The surface that this minibinder covers on its target, a bacterial addiction module antidote protein, is mostly helical. It mixes glutamates with small and aromatic side chains, along with a few basic residues and a tyrosine in a loop. The binder has 91 residues in four helices and their adjoining loops.

Target sequence: MKKTVTSRYDVAEHLRTPEEMAAYLEACMEEAEGDAAFIAKALGDIARARGMSQVARDAGVSRESLYKALSGERTPGFDTVLKVMAALGLKLHAEVVHIPNHAQAHKDNVEQKTEDAHDAGK

Starting binder sequence: MDLFEGLPPYQRRQLMFIISHVAERAGYTLEEVMSWPEEKQEEFYEKYGPDIERLFRSMRKVFEGGVAYESLSEEDKKNYRILVRAAKDNQ

Predicted structure:
Amino acid sequence: MKKTVTSRYDVAEHLRTPEEMAAYLEACMEEAEGDAAFIAKALGDIARARGMSQVARDAGVSRESLYKALSGERTPGFDTVLKVMAALGLKLHAEVVHIPNHAQAHKDNVEQKTEDAHDAGK
Amino acid sequence: MDLFEGLPPYQRRQLMFIISHVAERAGYTLEEVMSWPEEKQEEFYEKYGPDIERLFRSMRKVFEGGVAYESLSEEDKKNYRILVRAAKDNQ
Repeated sequence: MKKTVTSRYDVAEHLRTPEEMAAYLEACMEEAEGDAAFIAKALGDIARARGMSQVARDAGVSRESLYKALSGERTPGFDTVLKVMAALGLKLHAEVVHIPNHAQAHKDNVEQKTEDAHDAGK
Repeated sequence: MDLFEGLPPYQRRQLMFIISHVAERAGYTLEEVMSWPEEKQEEFYEKYGPDIERLFRSMRKVFEGGVAYESLSEEDKKNYRILVRAAKDNQ
């Protein structure tokens, strides 16, 4: 058995439920750190798991357009991303990662508490 | 160590992928590991088994437990992202 055959893991074969697809996409979004092509390929993996023809119909695009948009060779338009996510039954969620004013004030307090805890520990 | 015991076919494929990833990081192909005598294979799994089990455990929480990604521990998130990156690099 060749190395390339054994190491060619198609994640789509393992994305069987919407929950698995959502978890996969969220992990990819964190891993990509803004690399839109990486995200597009992740959506492509999910679309292949669902069936490219079905996803294309639900997104209102041709199969060829869907394939090209999700190949990772280029960055798709954001409207295309939204259509695909809706077709996959996925929602975007936004949350606040950092609240600058509160985080800055707390960081100063924590640093002083850390120095106090250091003295208390020895 | 019988990492495959009781696993359905799709999980056996997931585990083989993880073993391949760990083997590659150790400098081996999966084909090389599989071609070794039983004793040498056992030495490999004894040495790298903890890493393999840790990665597989994190992956199963998503695929068996239905745990939302944001609900995973930071360690489980890190382990799952390692496998996600490895999968995309091998495509």

Every structure and outcome here comes from prediction, and none from measurement. Each round compares a variant with the parent sequence, meaning the best design so far.

Round 1 changes tyrosine 10 to leucine and glutamate 42 to arginine. Binder Tyr10, in helix 1, lies against target Arg16 and hydrogen-bonds to it, while Glu42, in helix 3, has no lasting target contact. If we introduce both substitutions, we see tighter predicted binding, and both are carried forward. Leu10 touches target Glu13, His14 and Arg16, whereas Arg42 stays out of contact. Broader packing may explain the gain, but neither substitution is tested alone.

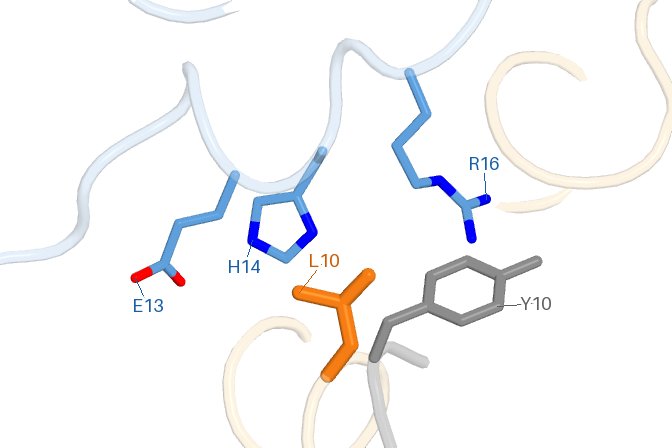
Tyrosine 10 to leucine, with the old side chain in gray, the new one in orange, and target Glu13, His14 and Arg16 in blue. Each close-up shows one of several predicted models, with close polar atoms joined by dashes; only those that persist from model to model count as bonds in the text.

Round 2 changes tyrosine 69 to methionine and asparagine 90 to isoleucine. From a binder loop, Tyr69 covers target Ala23, Glu26, Ala27 and Glu30 and hydrogen-bonds to Glu30. Asn90, in helix 4, grazes target Arg8 and Tyr9. The binder bearing this pair is predicted to engage the target far less tightly than the parent does. It cannot be placed reliably, so its contacts are unknown, though losing the tyrosine ring is a plausible cause.

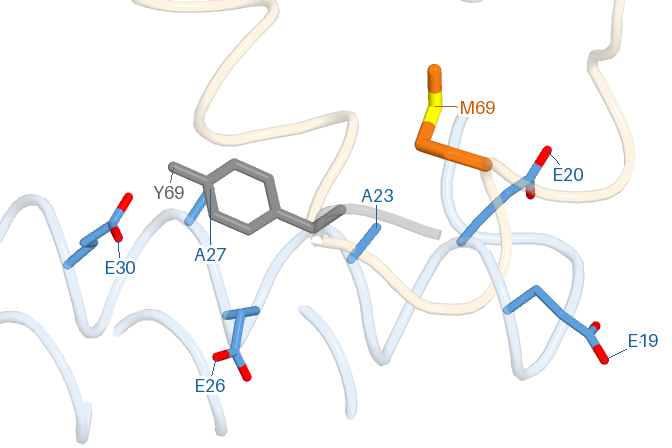
Tyrosine 69 to methionine, overlaid on the parent's pose beside target Glu19, Glu20, Ala23, Glu26, Ala27 and Glu30.

Round 3 changes lysine 88 to glutamine in helix 4. The lysine rests against target Phe38 and Lys41 and forms a salt bridge with Asp45. Should this substitution be made, recognition of the target is expected to improve, so it joins the parent sequence. Gln88 keeps the packing and trades the salt bridge for a hydrogen bond to the Phe38 backbone. A neutral amide may also sit more comfortably beside the positive Lys41.

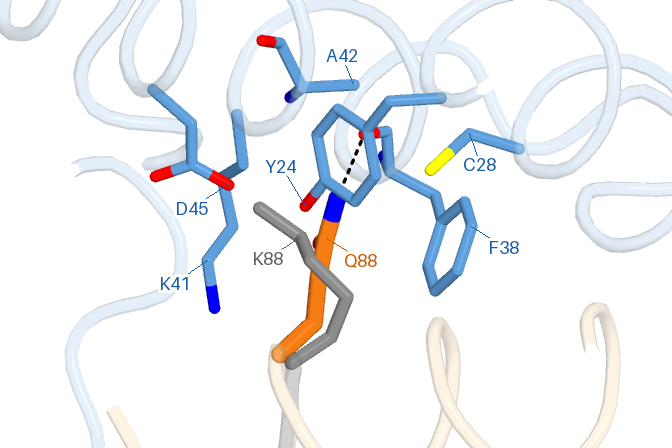
Lysine 88 to glutamine among target Tyr24, Cys28, Phe38, Lys41, Ala42 and Asp45.

Round 4 changes arginine 13 to glutamate in helix 1. The binder's Arg13 forms a salt bridge with the target's Glu13. The short version for this charge reversal: much better predicted binding, and the substitution is kept. The new glutamate hydrogen-bonds to target His14, despite the like charge of target Glu13 nearby. Binder Leu10 loses touch with target Glu13, and binder Gln91 loses a hydrogen bond to target Asp45. The His14 bond may outweigh these costs, although the contacts hardly explain so large a gain.

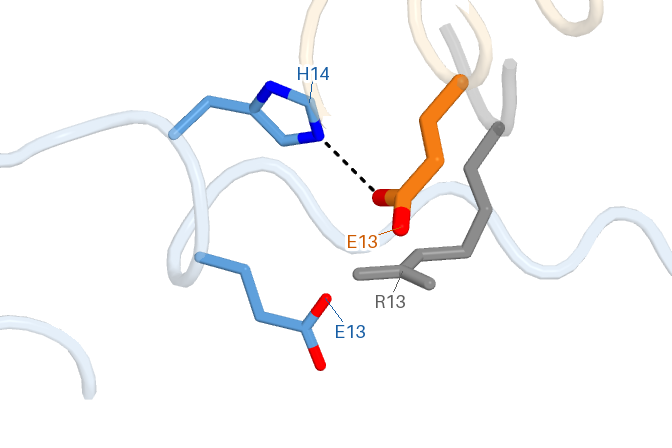
Arginine 13 to glutamate beside target Glu13 and His14.

Round 5 changes phenylalanine 17 to leucine in helix 1, where the ring leans on target Tyr9. Swapping in leucine leaves an about equally good binder in the prediction, so the parent keeps Phe17. Leu17 still meets Tyr9. Binder Met59 and Phe63 lose contact with target Tyr9 and Leu15 respectively, but new hydrogen bonds from binder Asn90 and Gln91 to the target backbone may compensate.

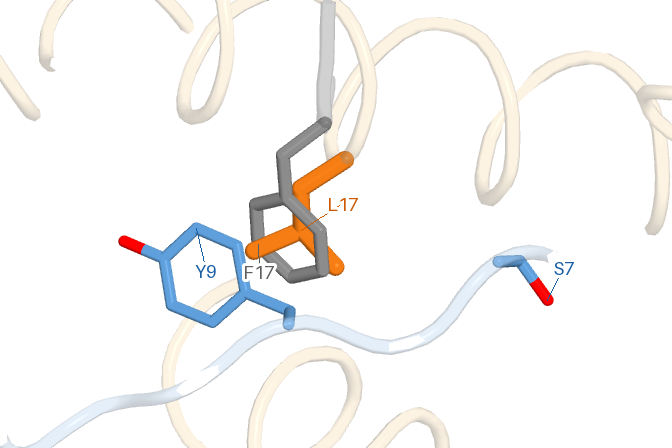
Phenylalanine 17 to leucine near target Ser7 and Tyr9.

Round 6 changes glutamine 91 to arginine at the binder's C-terminus, where the glutamine hydrogen-bonds to target Arg48. If we introduce arginine, predicted binding holds steady, and the parent stands. Arg91 lies along target Lys41 and forms a salt bridge with Asp45, but it also comes close to the positive Arg48. Attraction and repulsion probably cancel.

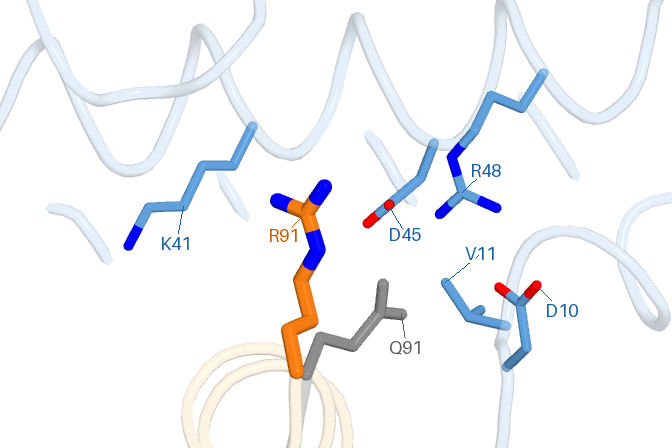
Glutamine 91 to arginine with target Asp10, Val11, Lys41, Asp45 and Arg48.

Round 7 changes glutamate 13 to tyrosine, replacing the binder side chain that hydrogen-bonds to target His14. The binder bearing tyrosine is modelled as engaging the target far less tightly than the parent does. Tyr13 touches target Tyr9 and His14 and bonds to the backbone of Arg8 and Asp10, yet the hydrogen bond to His14 is gone. That particular bond may be worth more than the added contacts.

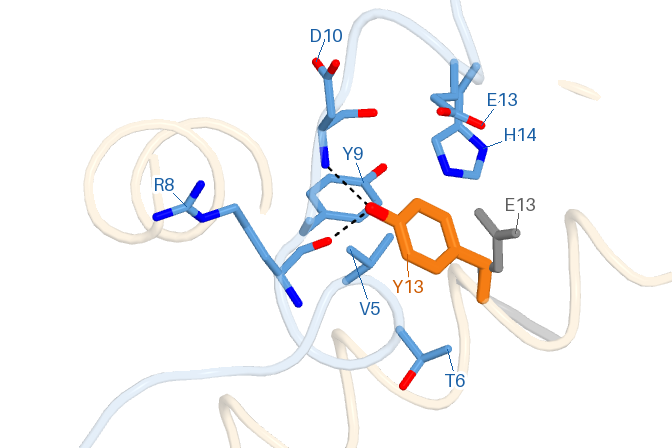
Glutamate 13 to tyrosine near target Arg8, Tyr9, Asp10, Glu13 and His14.

Round 8 changes arginine 85 to isoleucine in helix 4. The arginine contacts target Phe38 and holds Glu31 through packing, a salt bridge and a hydrogen bond to its backbone. Should this substitution be made, predicted recognition deteriorates sharply. Ile85 retains only the packing against Glu31, presumably because a short hydrocarbon offers neither the reach nor the charge of arginine.

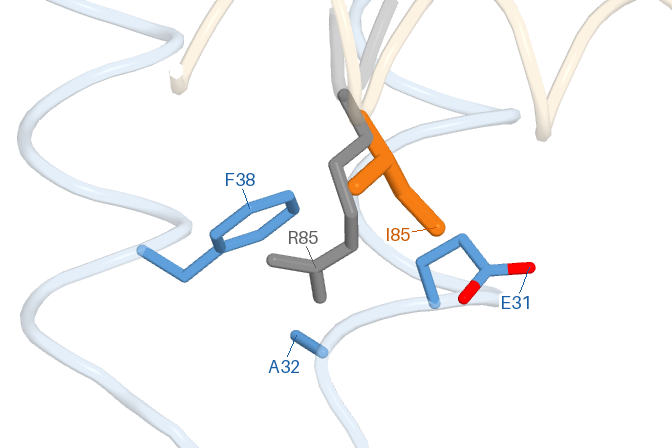
Arginine 85 to isoleucine beside target Glu31, Ala32 and Phe38.

Round 9 changes glutamine 88 to leucine. The glutamine touches target Phe38 and Lys41 and bonds to the Phe38 backbone. In short, the prediction for leucine is much worse binding. Leu88 actually reaches more of the target, touching Cys28, Phe38, Lys41 and Ala42, and a backbone hydrogen bond links it to Lys41. Its side chain cannot bond to Phe38, however, which suggests that this site values the amide above extra hydrophobic contact.

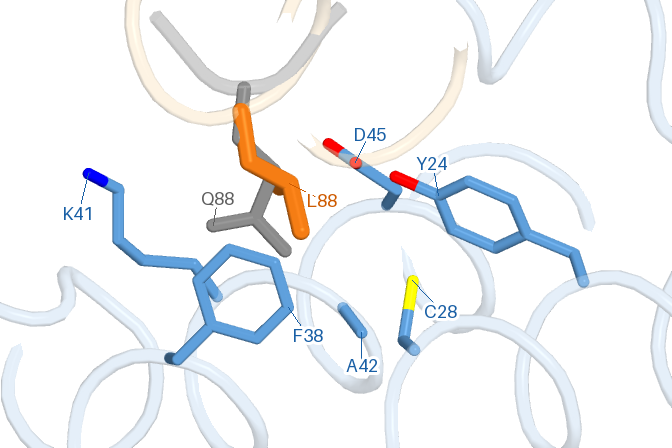
Glutamine 88 to leucine among target Tyr24, Cys28, Phe38, Lys41, Ala42 and Asp45.

Round 10 changes glutamate 13 to leucine and tyrosine 69 to tryptophan. Binder Glu13 bonds to target His14, while Tyr69 lies along the target helix from Ala23 to Glu30. Swapping in both is predicted to leave a far weaker binder. Trp69 reproduces the tyrosine's contacts, but Leu13 only brushes target Tyr9, and binder Arg81 loses its salt bridge to target Glu30. The missing His14 bond echoes round 7, though either substitution could be responsible.

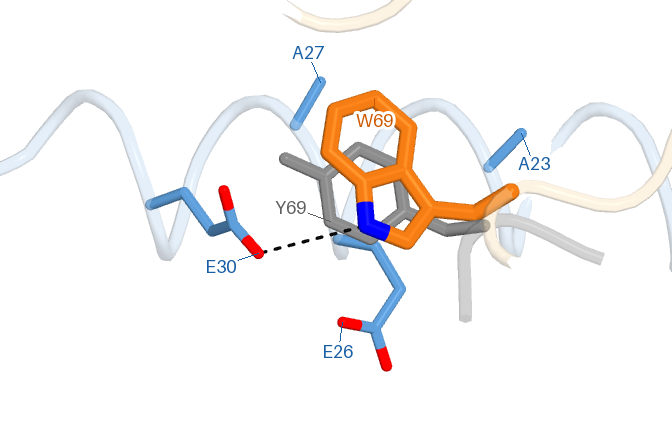
Tyrosine 69 to tryptophan against target Ala23, Glu26, Ala27 and Glu30.

Round 11 changes alanine 26 to histidine, at a position in binder helix 1 with no persistent target contact. If we introduce histidine, we see essentially unchanged computed binding, and the parent keeps alanine. His26 makes no lasting contact either, probably because it sits too far from the interface.

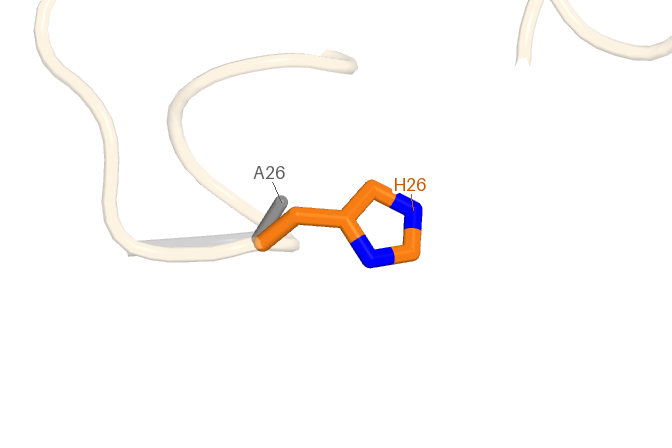
Alanine 26 to histidine, with no target residue near enough to draw.

Round 12 changes phenylalanine 17 to serine and glutamate 70 to lysine. Binder Phe17 meets target Tyr9, and the loop residue Glu70 sits near the like charge of target Glu95. The binder bearing both is expected to engage the target far less tightly than the parent does. Lys70 gains a salt bridge with Glu95, and Ser17 touches Tyr9 and bonds to target His14. Meanwhile, binder Gln14 loses its own bond to His14, and binder Met59 leaves Tyr9. Lost hydrophobic bulk at position 17 may dominate, but the two effects are not separated.

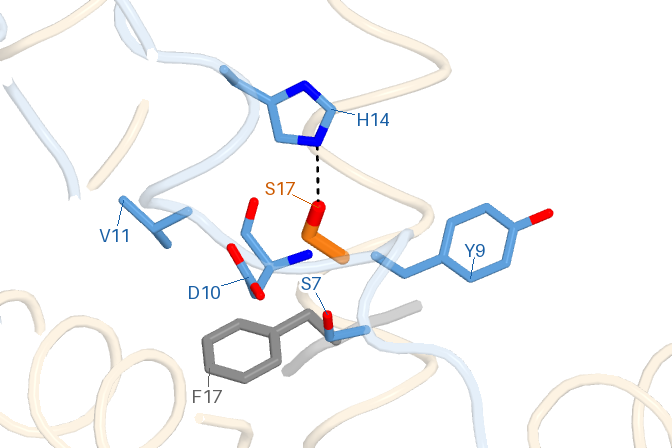
Phenylalanine 17 to serine near target Ser7, Tyr9, Asp10, Val11 and His14.

Round 13 changes leucine 10 to histidine and glutamine 91 to phenylalanine. Binder Leu10 rests on target His14 and Arg16, and Gln91 bonds to target Arg48. Should both substitutions be made, recognition is predicted to deteriorate. His10 only skims the leucine's partners, while Phe91 lies against target Asp10, Lys41 and Arg48 without the hydrogen bond. Either the looser packing or the lost polar contact could account for the decline.

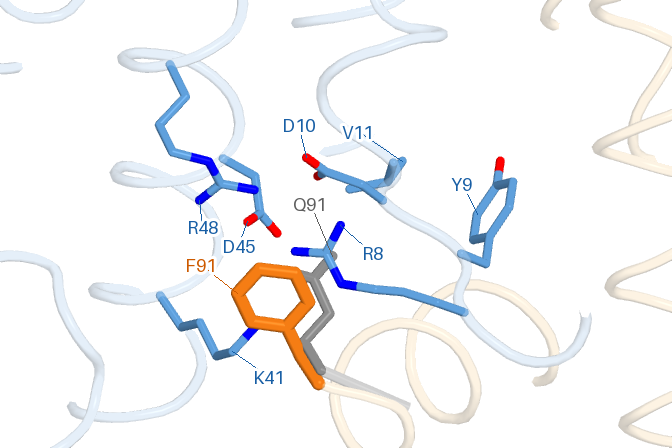
Glutamine 91 to phenylalanine with target Tyr9, Asp10, Lys41, Asp45 and Arg48.

Round 14 changes phenylalanine 63 to isoleucine in helix 3, where the ring contacts target His14, Leu15 and Glu20. The short version for isoleucine: likely no change in predicted binding, and no new parent. Ile63 scarcely reaches those residues, but neighboring binder Glu64 gains a salt bridge with target Arg16 and a backbone hydrogen bond with Glu20, which may make up the difference.

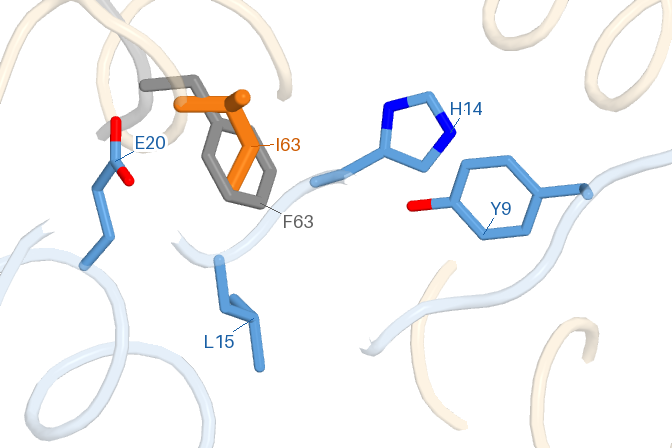
Phenylalanine 63 to isoleucine beside target Tyr9, His14, Leu15 and Glu20.

Round 15 changes tyrosine 69 to histidine. The tyrosine spans target Ala23, Glu26, Ala27 and Glu30, hydrogen-bonding to the last. Swapping in histidine is expected to leave a weaker binder. His69 preserves the hydrogen bond but loses the packing against Glu30. Binder Arg81 also gives up its contact with target Ala27 and trades its Glu30 salt bridge for a bond to the backbone. The smaller ring seems to cover this helix less well.

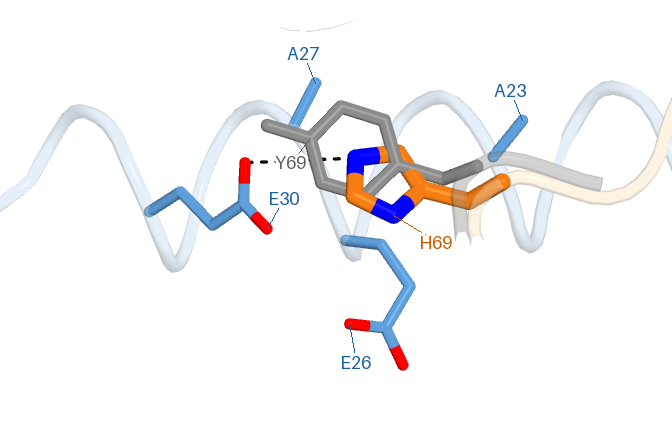
Tyrosine 69 to histidine against target Ala23, Glu26, Ala27 and Glu30.

Round 16 changes phenylalanine 63 to histidine, again replacing the ring that meets target His14, Leu15 and Glu20. If we introduce histidine, modelled binding stays level, and Phe63 remains. His63 hydrogen-bonds to Glu20 and the His14 backbone but no longer touches Leu15, and binder Tyr80 parts from target Tyr24. Polar contacts apparently replace the lost packing without adding to it.

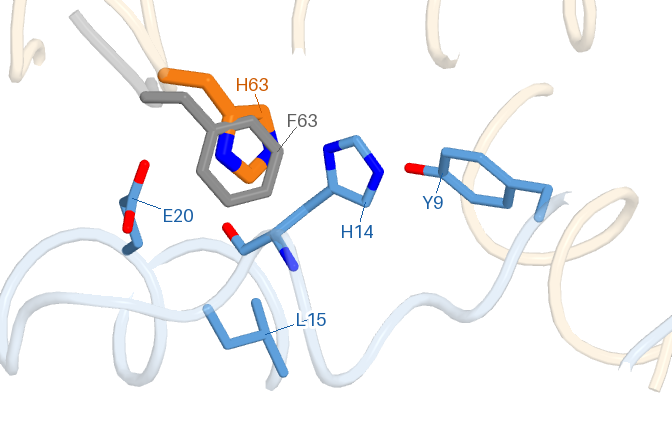
Phenylalanine 63 to histidine beside target Tyr9, His14, Leu15 and Glu20.

Round 17 changes phenylalanine 17 to isoleucine, at the binder's contact with target Tyr9. The binder bearing isoleucine is predicted to engage the target far less tightly than the parent does. Ile17 still touches Tyr9 and binder Met59 no longer does, just as with the tolerated leucine, so these contacts do not explain the drop. Isoleucine branches close to the backbone and may fit this helical position poorly.

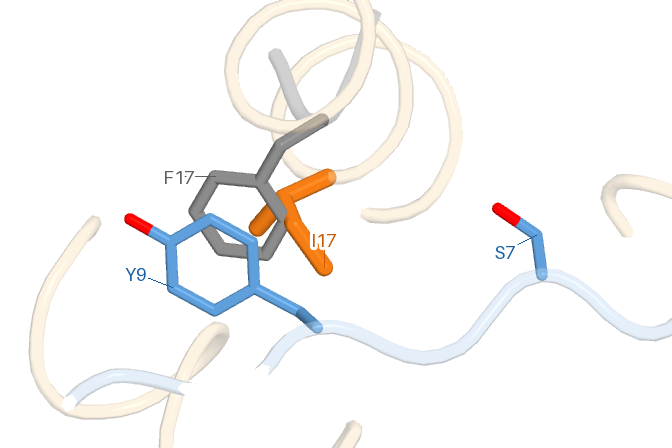
Phenylalanine 17 to isoleucine near target Ser7 and Tyr9.

Round 18 changes arginine 81 to isoleucine in helix 4. The arginine stretches across target Ala27, Glu30 and Glu31, forming a salt bridge with Glu30. Should this substitution be made, computed recognition deteriorates greatly. Ile81 touches both glutamates but cannot pair with their charge. It and binder Val84 lose contact with Ala27, and binder Gln88 shifts its hydrogen bond from target Phe38 to Tyr24. As in round 8, the acidic patch appears to favor a long, positive side chain.

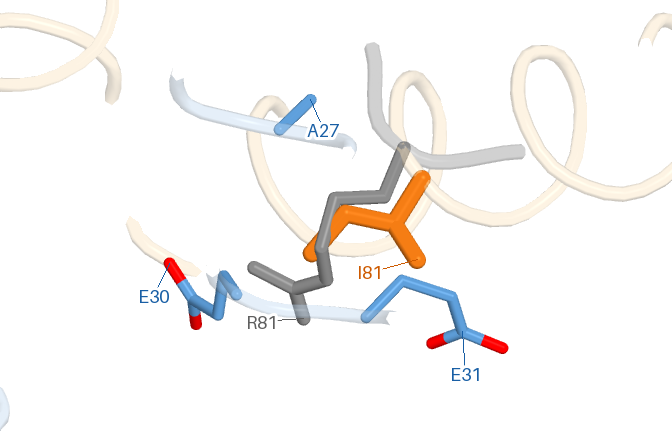
Arginine 81 to isoleucine beside target Ala27, Glu30 and Glu31.

The best design overall is the parent sequence established in round 4, which is predicted to bind far better than the start, with a confidently modelled interface. It carries tyrosine 10 to leucine, arginine 13 to glutamate, glutamate 42 to arginine and lysine 88 to glutamine.

Final binder sequence: MDLFEGLPPLQREQLMFIISHVAERAGYTLEEVMSWPEEKQREFYEKYGPDIERLFRSMRKVFEGGVAYESLSEEDKKNYRILVRAAQDNQ

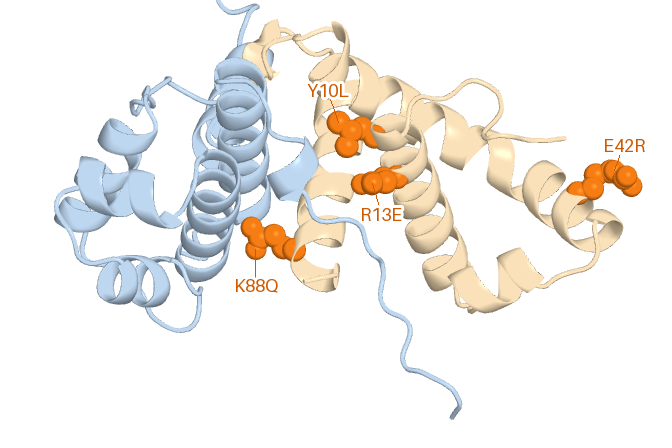
The whole final complex, with the target in pale blue, the binder in pale orange, and side chains that differ from the start as orange spheres.

Against this target, the predictions favor arginines at binder positions 81 and 85, facing target Glu30 and Glu31, and a neutral amide at 88 that can bond to the target's Phe38 backbone. Tyrosine is the preferred residue among those tried at 69, where it combines broad coverage with a hydrogen bond. Binder Tyr80, Val84 and Ala87 add packing, although no round varies them. Around target Tyr9, His14 and Arg16, the predictions favor glutamate at binder position 13, phenylalanine or leucine at 17, and probably leucine at 10, which is only ever changed alongside another residue. Positions 26, 63 and 91 tolerate the single substitutions tried, without gain.

The predictions argue against aliphatic replacements at 81, 85 and 88, arginine or tyrosine at 13, isoleucine at 17 and histidine at 69. On this surface, they favor keeping well-placed polar side chains over exchanging them for more hydrophobic contact.